Reading a nanobody interface with a Demequina thioredoxin family protein

A phenylalanine on a helix is the landmark of this site on the target, a thioredoxin family protein from Demequina. Leucine, isoleucine and valine add to the hydrophobic surface, with charged and polar residues around it. Nothing was measured in a lab, so every structure and outcome here is a computer prediction.

Target: MAPRVSLLVRAGCHLCADARALVEQECATADVDWREVDVDAHERLAERFGDEVPVVIVDQQVVGFWRIDPARLRAALQAGPGSVHA

Starting nanobody: QVKLQESGGGLVQPGGSLRLSCASSVPLFRLLFMGWYRQAPGKQRELVAGIASGGRTTYADSVKGRFTISRDDAKNTVFLQMNSLTTEDTAVYYCNALRLTANGGEDYWGQGTQVTVSS

Folding the sequences together gives this model.
């Protein structure tokens, strides 16, 4: 099963470093595991999300892309698995 | 066994409309990223529209404003409403389901439904 939080990224993505720092900080504060996924390693992910990286997905739902709203991410993390809805 | 079954294709005149449906038996449908792809003869398969778990949609530029993807999680079904059709929309349309896994993603394909736009 995937971690609750996935950060979708692509090589050469300038905004991805800022998104990574935010996700790392917020997940550490909430004690939630997360992972980074290179969209180009997965053809469907590249097709679906490649133009929108960085993408933050919490509990299989898109929470934000490009510039991630920290408040929206915190709300999704606090809602818990199975009840998160974007 | 077929996990995704498309329906609603057919022959239609330019300017007409069609509604495609895809019934899914893939478990936990509400968590799937659903999508419609199409492939015209001699071309690569391309994403037409996607709808995430939670309802966020995306569209290819060539169909924006004419096509609408939607989902009914209670019926395990995704739809593609196609309006203002042109001959350039002629293709086999495929339903795709994508699930994020620990190792990236898994996806499932339907067998396709033919859409033909012709005078």
């Amino acid at each position: 099963m995937a971690p609750r939080v996935s950060l979708l990224v692509r090589a050469g993505c300038h905004l991805c470093a800022d998104a990574r720092a935010l996700v790392e900080q917020e997940c550490a504060t909430a004690d939630v595991d997360w992972r980074e996924v290179d969209v180009d390693a997965h053809e469907r992910l590249a097709e679906r999300f490649g133009d929108e990286v960085p993408v933050v997905i919490v509990d299989q739902q898109v929470v934000g892309f490009w510039r991630i709203d920290p408040a929206r991410l915190r709300a999704a993390l606090q809602a818990g698995p199975g009840s998160v809805h974007a | 066994q077929v996990k995704l079954q498309e329906s609603g294709g057919g022959l239609v005149q330019p300017g007409g409309s069609l509604r495609l449906s895809c019934a899914s038996s893939v478990p936990l449908f509400r968590l799937l990223f659903m999508g419609w792809y199409r492939q015209a003869p001699g071309k690569q398969r391309e994403l037409v529209a996607g709808i995430a778990s939670g309802g966020r949609t995306t569209y290819a530029d060539s169909v924006k404003g004419r096509f609408t993807i939607s989902r009914d999680d209670a019926k395990n079904t995704v739809f593609l409403q196609m309006n203002s059709l042109t001959t350039e929309d002629t293709a086999v349309y495929y339903c795709n389901a994508l699930r994020l896994t620990a190792n990236g993603g898994e996806d499932y394909w339907g067998q396709g439904t033919q859409v033909t736009v012709s005078s």

Numbering is sequential along each chain, not an antibody scheme. At the start, the binder's CDR1 lay against target Phe49, Ile57 and Gln60, CDR2 reached Glu52 and Phe65, and CDR3 met Arg35, Arg44, Leu45 and Ile57. Each mutant was built on the running best and compared with it. Mutated positions always belong to the binder, and the residues they contact belong to the target.

The first mutant was Phe29→Ser/Gly105→Ala. Phe29 in CDR1 had no steady contact, and Gly105 in CDR3 only grazed His42. Predicted affinity rose sharply, and this became the running best. Ser29 made a backbone hydrogen bond to Gln61, and Ala105 rested against His42 and Leu45. CDR1 also resettled: binder Leu32 took over from Phe33 against target Phe49, and the backbone bonds from binder Phe33 and Met34 to target Arg48 disappeared. The added methyl and the reseated loop may both have helped.

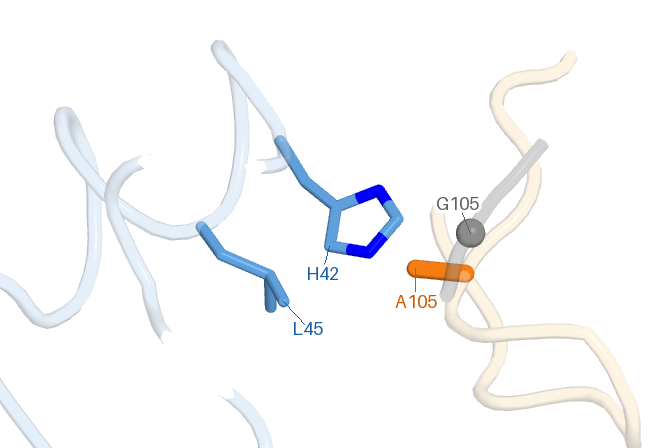
Gly105→Ala beside target His42 and Leu45, with the old side chain gray, the new one orange and target residues blue. Here and below, any dashes link polar atoms that lie close in one sampled model; some don't hold up in repeat predictions, and the text doesn't count them.

In Arg56→Leu/Leu100→Ile, CDR2's Arg56 had formed a salt bridge with Glu52 and leaned on Phe65, while CDR3's Leu100 had nestled against Leu45 and Ile57, its backbone bonded to Gln60. The prediction suggested poorer binding. Ile100 kept those contacts, but Leu56 retained only Phe65, and binder Gly104 lost its backbone bond to target Arg35. The missing salt bridge was the likeliest cost.

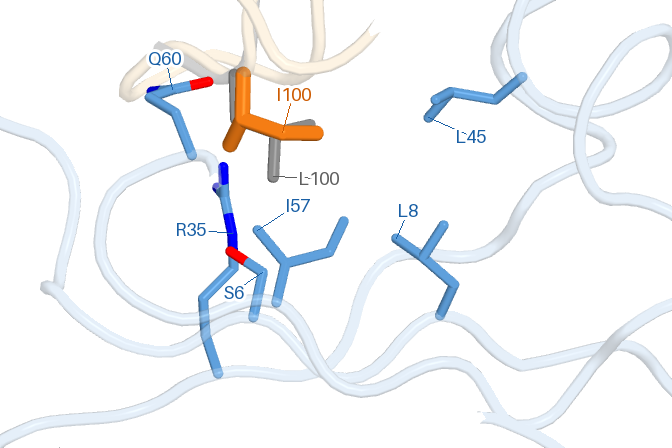
Leu100→Ile with target Leu45, Ile57 and Gln60.

Gly54→Asp/Ala102→Thr changed a CDR2 glycine that brushed Gln61 and a CDR3 alanine that touched Ala2 and bonded to Arg35 through the backbone. Modelled binding came out about equal to the running best, which was kept. Asp54 reached Val62, while Thr102 held the Arg35 bond but left Ala2, and Gly104 again lost its bond. Small gains and losses may have cancelled.

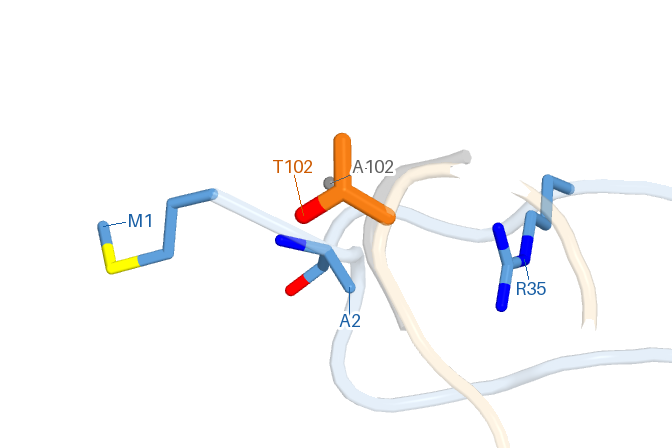
Ala102→Thr near target Met1, Ala2 and Arg35.

Asn96→Gln/Leu100→Thr paired a CDR3 residue that hardly reached Arg44 with the leucine against Leu45 and Ile57. The interface was predicted to bind far worse. The binder could not be placed reliably, so there were no new contacts to read. Threonine is shorter and more polar than leucine and probably suited that greasy patch poorly, though Gln96 could have contributed.

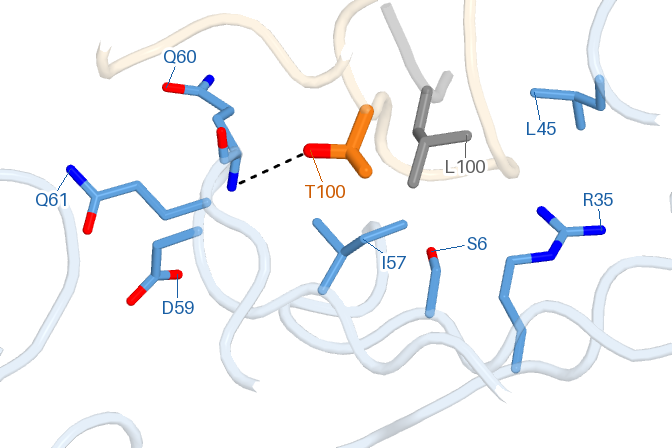
Leu100→Thr with target Leu45, Ile57 and Gln60.

Thr101→Asn/Ala102→Leu altered the CDR3 neighbours whose backbone bonded to Arg35, with Ala102 also touching Ala2. Computed affinity moved downward. Both bonds survived, and Leu102 even added Met1, so the contacts did not explain the drop.

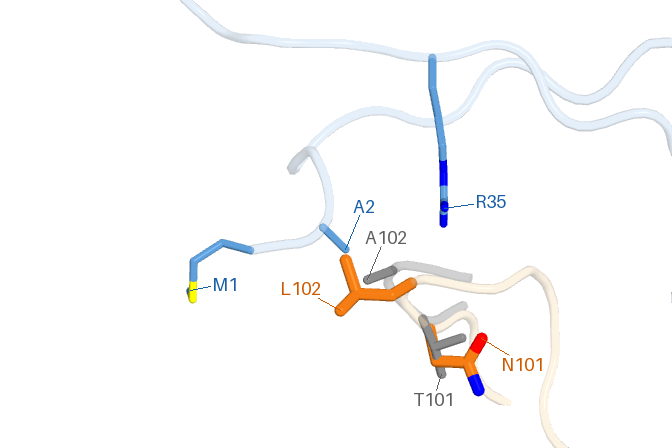
Thr101→Asn and Ala102→Leu near target Met1, Ala2 and Arg35.

Arg56→Leu/Gly104→Arg replaced the partner of Glu52 and Phe65 along with the CDR3 glycine bonded to Arg35. Predicted affinity fell. Leu56 again kept Phe65 without the salt bridge, and Arg104 found no lasting partner. Binder Ser29 and Ser53 also lost hydrogen bonds to target Gln61 and Val62. The damage seemed spread over several polar contacts.

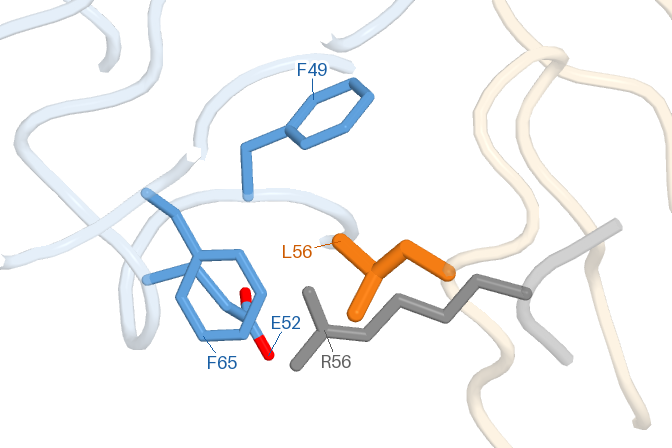
Arg56→Leu with target Phe49, Glu52 and Phe65.

Ala52→Val/Gly54→Asp enlarged two CDR2 residues that had only skimmed Arg48 and Gln61, respectively. The model suggested better binding, and both mutations were carried forward. Val52 settled against Phe49 and Val62, and Asp54 against Val62. A small branched hydrocarbon plausibly filled spare room by the aromatic ring. Asp54 had already appeared without a net gain, which hinted at Val52, but its different partner there left the credit uncertain.

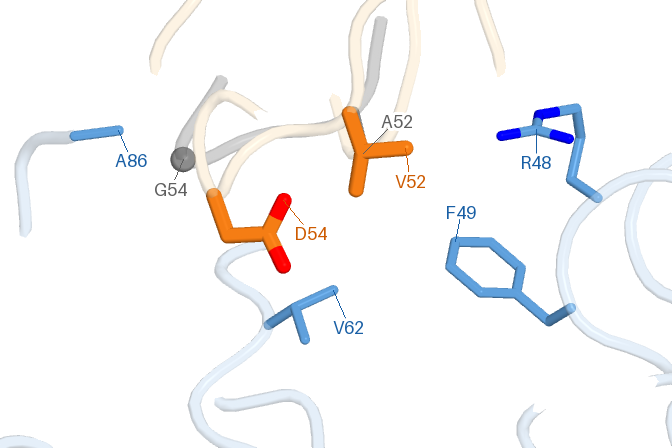
Ala52→Val and Gly54→Asp with target Arg48, Phe49 and Val62.

Leu31→Pro/Phe33→Trp came in CDR1, where Leu31 now just brushed Gln60 and Phe33 lay along Arg48. Predicted binding came out weaker than for the running best. The new residues made much the same contacts, but binder Ser29 lost its bond to target Gln61. Proline's rigid backbone or tryptophan's bulk may have nudged the loop.

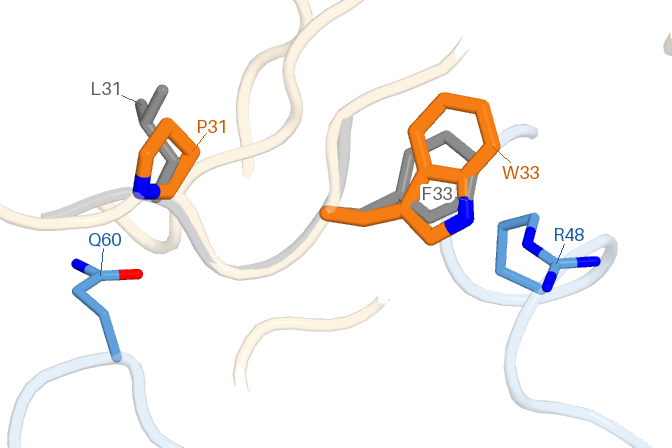
Leu31→Pro and Phe33→Trp near target Arg48 and Gln60.

In Leu32→Trp/Asp107→Asn, CDR1's Leu32 had sat against Phe49 and Ile57, and CDR3's Asp107 had formed a salt bridge with Arg44. The modelled interface bound much worse. Trp32 spread further, onto Leu8, Leu45 and Gln60, while Asn107 traded the salt bridge for a hydrogen bond to the Glu43 backbone. Binder Tyr37 and Ser53 lost their bonds to target Glu47 and Gln60. The large ring may have pushed the surfaces out of register just as a charge pair was removed, so touching more residues was no guarantee of a better fit.

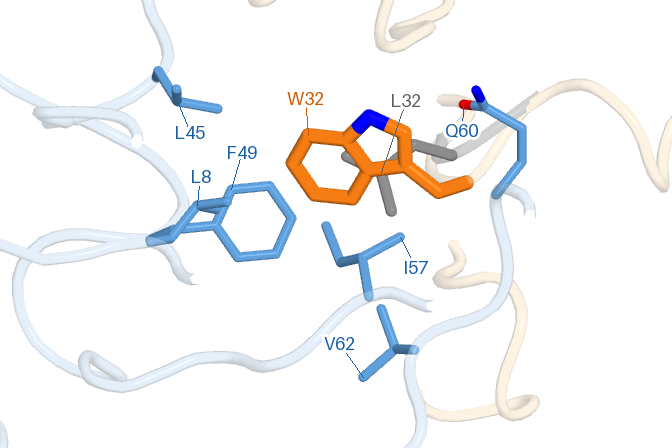
Leu32→Trp among target Leu8, Leu45, Phe49, Ile57 and Gln60.

Asn96→Tyr/Gly104→Asp changed the asparagine at the fringe of Arg44 and the glycine bonded to Arg35. Expected affinity did not move appreciably, and neither mutation was kept. Tyr96 lay against Arg44, while binder Leu98 lost its contact and Asp107 its salt bridge with that arginine. Asp104 gave up Arg35 and merely grazed Ala41. Tyrosine may have compensated for what it displaced, which suggested that the salt bridge was replaceable.

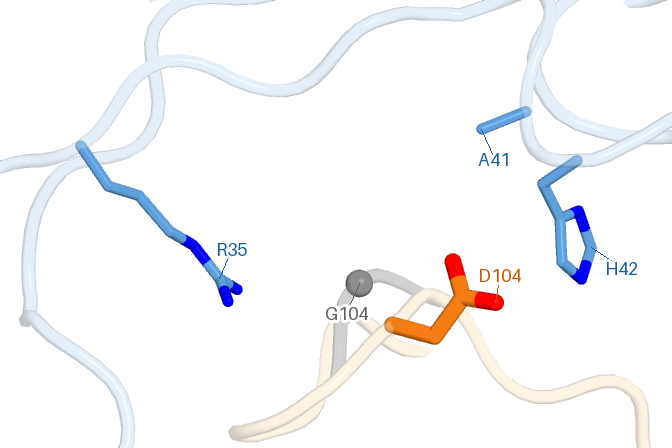
Gly104→Asp near target Arg35, Ala41 and His42.

Arg56→Leu/Arg99→His removed the arginine on Glu52 and Phe65 and a CDR3 arginine resting on Gln60. Predicted affinity fell. Leu56 now only skimmed Arg48, and His99 hardly reached Gln60. Leu56 had lost ground with three different partners, a good hint that the Glu52 charge pair mattered, although it was never tested alone.

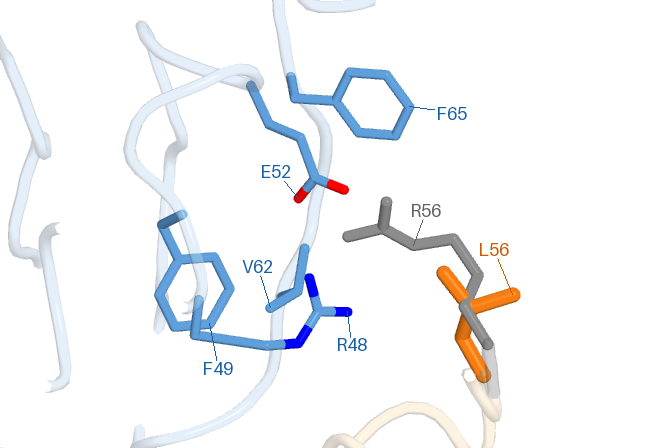
Arg56→Leu with target Arg48, Glu52 and Phe65.

Ala102→Asp/Ala105→Arg put charges in place of the alanine by Ala2 and Arg35 and the alanine against His42 and Leu45. The calculation suggested much poorer binding. No trustworthy complex emerged. A long, charged arginine was probably a bad match for a spot that had held a methyl group, but Asp102 could not be ruled out.

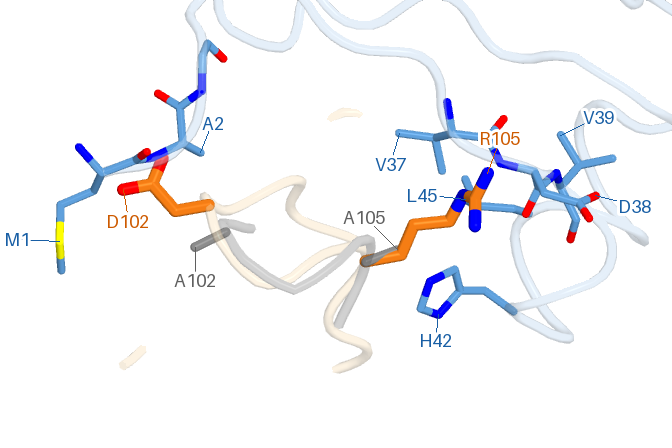
Ala102→Asp and Ala105→Arg laid onto the earlier design's pose, near target Ala2, His42 and Leu45.

Leu100→Ile/Thr101→Arg revisited the leucine on Leu45 and Ile57 and the threonine bonded to Arg35. Computed binding came out weaker than for the running best. Both positions kept their contacts, leaving no obvious cause. Isoleucine's branching might have fitted less well, or Arg101 might have been repelled by target Arg35.

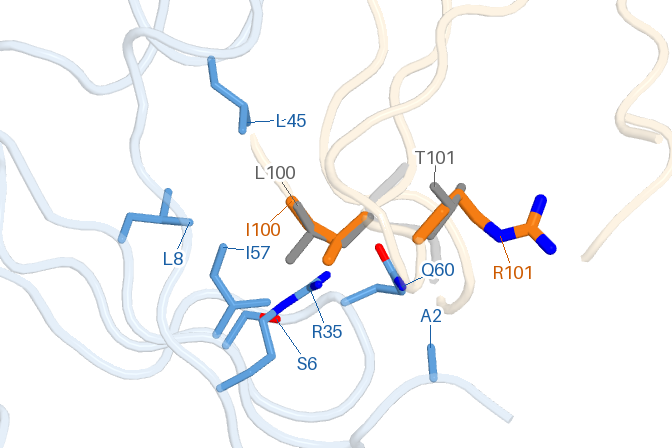
Leu100→Ile and Thr101→Arg with target Arg35, Leu45, Ile57 and Gln60.

Leu100→Lys/Gly104→Ser changed that same leucine and the glycine whose backbone met Arg35. The interface was predicted to bind far worse, and the model offered no dependable placement. Since position 104 had accepted aspartate in a level mutant, the likelier problem was lysine's charge against hydrophobic Leu45 and Ile57.

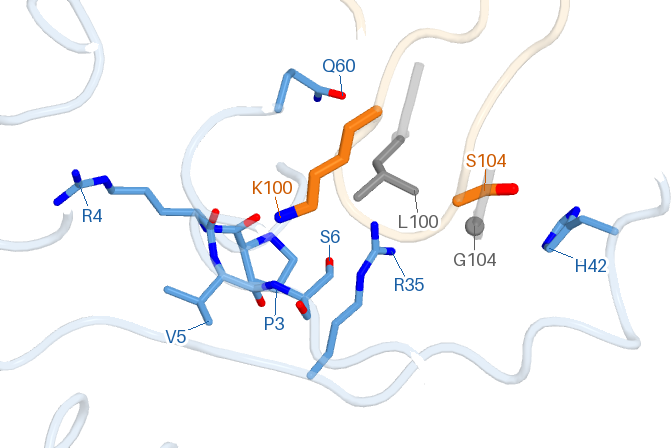
Leu100→Lys and Gly104→Ser laid onto the earlier design's pose, near target Arg35, His42 and Gln60.

In Asp54→Ser/Asn103→Pro, Asp54 had rested on Val62, and CDR3's Asn103 had lightly touched Arg35 and His42. Modelled affinity moved steeply downward. Ser54 only brushed Gln61 and Val62, and Pro103 only Arg35. Such modest changes hardly accounted for the size of the loss, though proline may have strained the turn in CDR3.

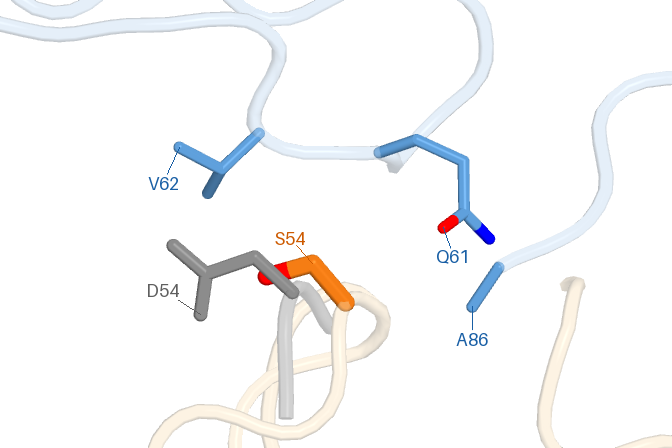
Asp54→Ser near target Gln61 and Val62.

Val52→Trp/Leu100→Gly swapped the valine on Phe49 and Val62 and the leucine on Leu45 and Ile57. Predicted affinity fell heavily. The binder shifted, with Trp52 lying against Arg44, Arg48 and Phe49, and Gly100 keeping only the backbone bond to Gln60. Binder Leu32 left target Phe49, and Tyr37 lost its bond to Glu47. A new salt bridge from binder Asp54 to target Arg48 did not make up for this. Added bulk at one spot and a gap at another probably tipped the binder off its seat.

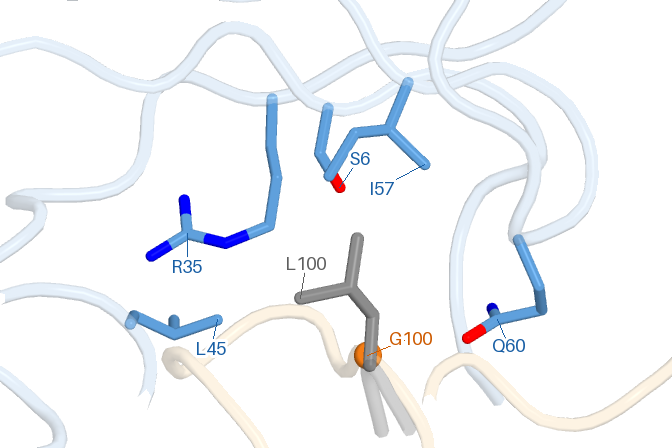
Leu100→Gly with target Leu45, Ile57 and Gln60.

Leu31→Ile/Asn96→Leu changed two residues in faint contact with Gln60 and Arg44, respectively. The prediction suggested better binding, and this became the running best. Ile31 still only grazed Gln60, Leu96 had no steady contact, and binder Ala102 lost its bond to target Arg35. The contacts did not explain the gain, which may have come from better support of the loops within the nanobody.

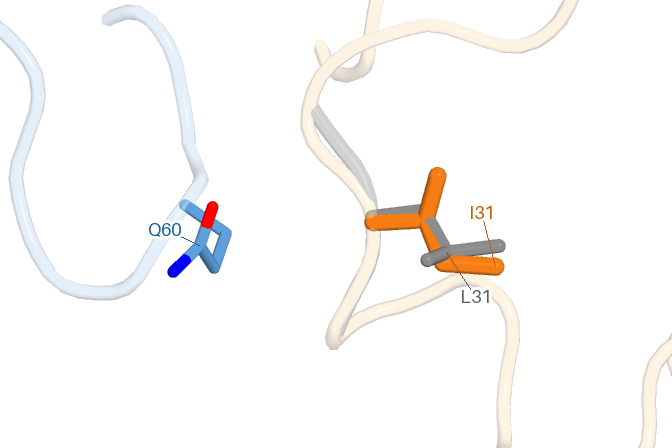
Leu31→Ile beside target Gln60.

That design, carrying Phe29→Ser/Leu31→Ile/Ala52→Val/Gly54→Asp/Asn96→Leu/Gly105→Ala, was the best overall. It had a confidently modelled interface and was predicted to bind far better than the starting nanobody.

Final nanobody: QVKLQESGGGLVQPGGSLRLSCASSVPLSRILFMGWYRQAPGKQRELVAGIVSDGRTTYADSVKGRFTISRDDAKNTVFLQMNSLTTEDTAVYYCLALRLTANGAEDYWGQGTQVTVSS

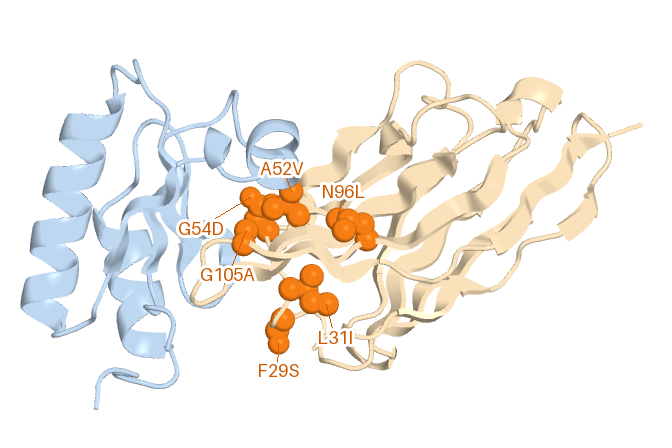
The whole final complex, with the target pale blue, the binder pale orange and side chains that differ from the start as orange spheres.

Taken together, the predictions favored modest aliphatic side chains over the target's Leu45, Phe49 and Ile57: leucine at binder positions 32 and 100, valine at 52 and alanine at 105. Leu100 had the most support, since every mutant that replaced it fared worse, and far worse when the replacement was polar, charged or glycine. All mutations came in pairs, however, so each single-position preference remains an inference.

Around that core, the models favored binder Arg56 against target Glu52 and Phe65, Asp54 by Val62, and Phe33 along Arg48. Target Arg44 was met by Leu98 and Asp107, though Tyr96 seemed able to stand in. Hydrogen bonds completed the rim, from binder Tyr37 to target Glu47, from Ser29 and Ser53 to the Gln60 to Val62 stretch, and from the backbone of Thr101 and Gly104 to Arg35. The predictions argued against tryptophan at 32, 33 or 52, proline at 31 or 103, positive charge at 100 or 105, and giving up the arginine at 56.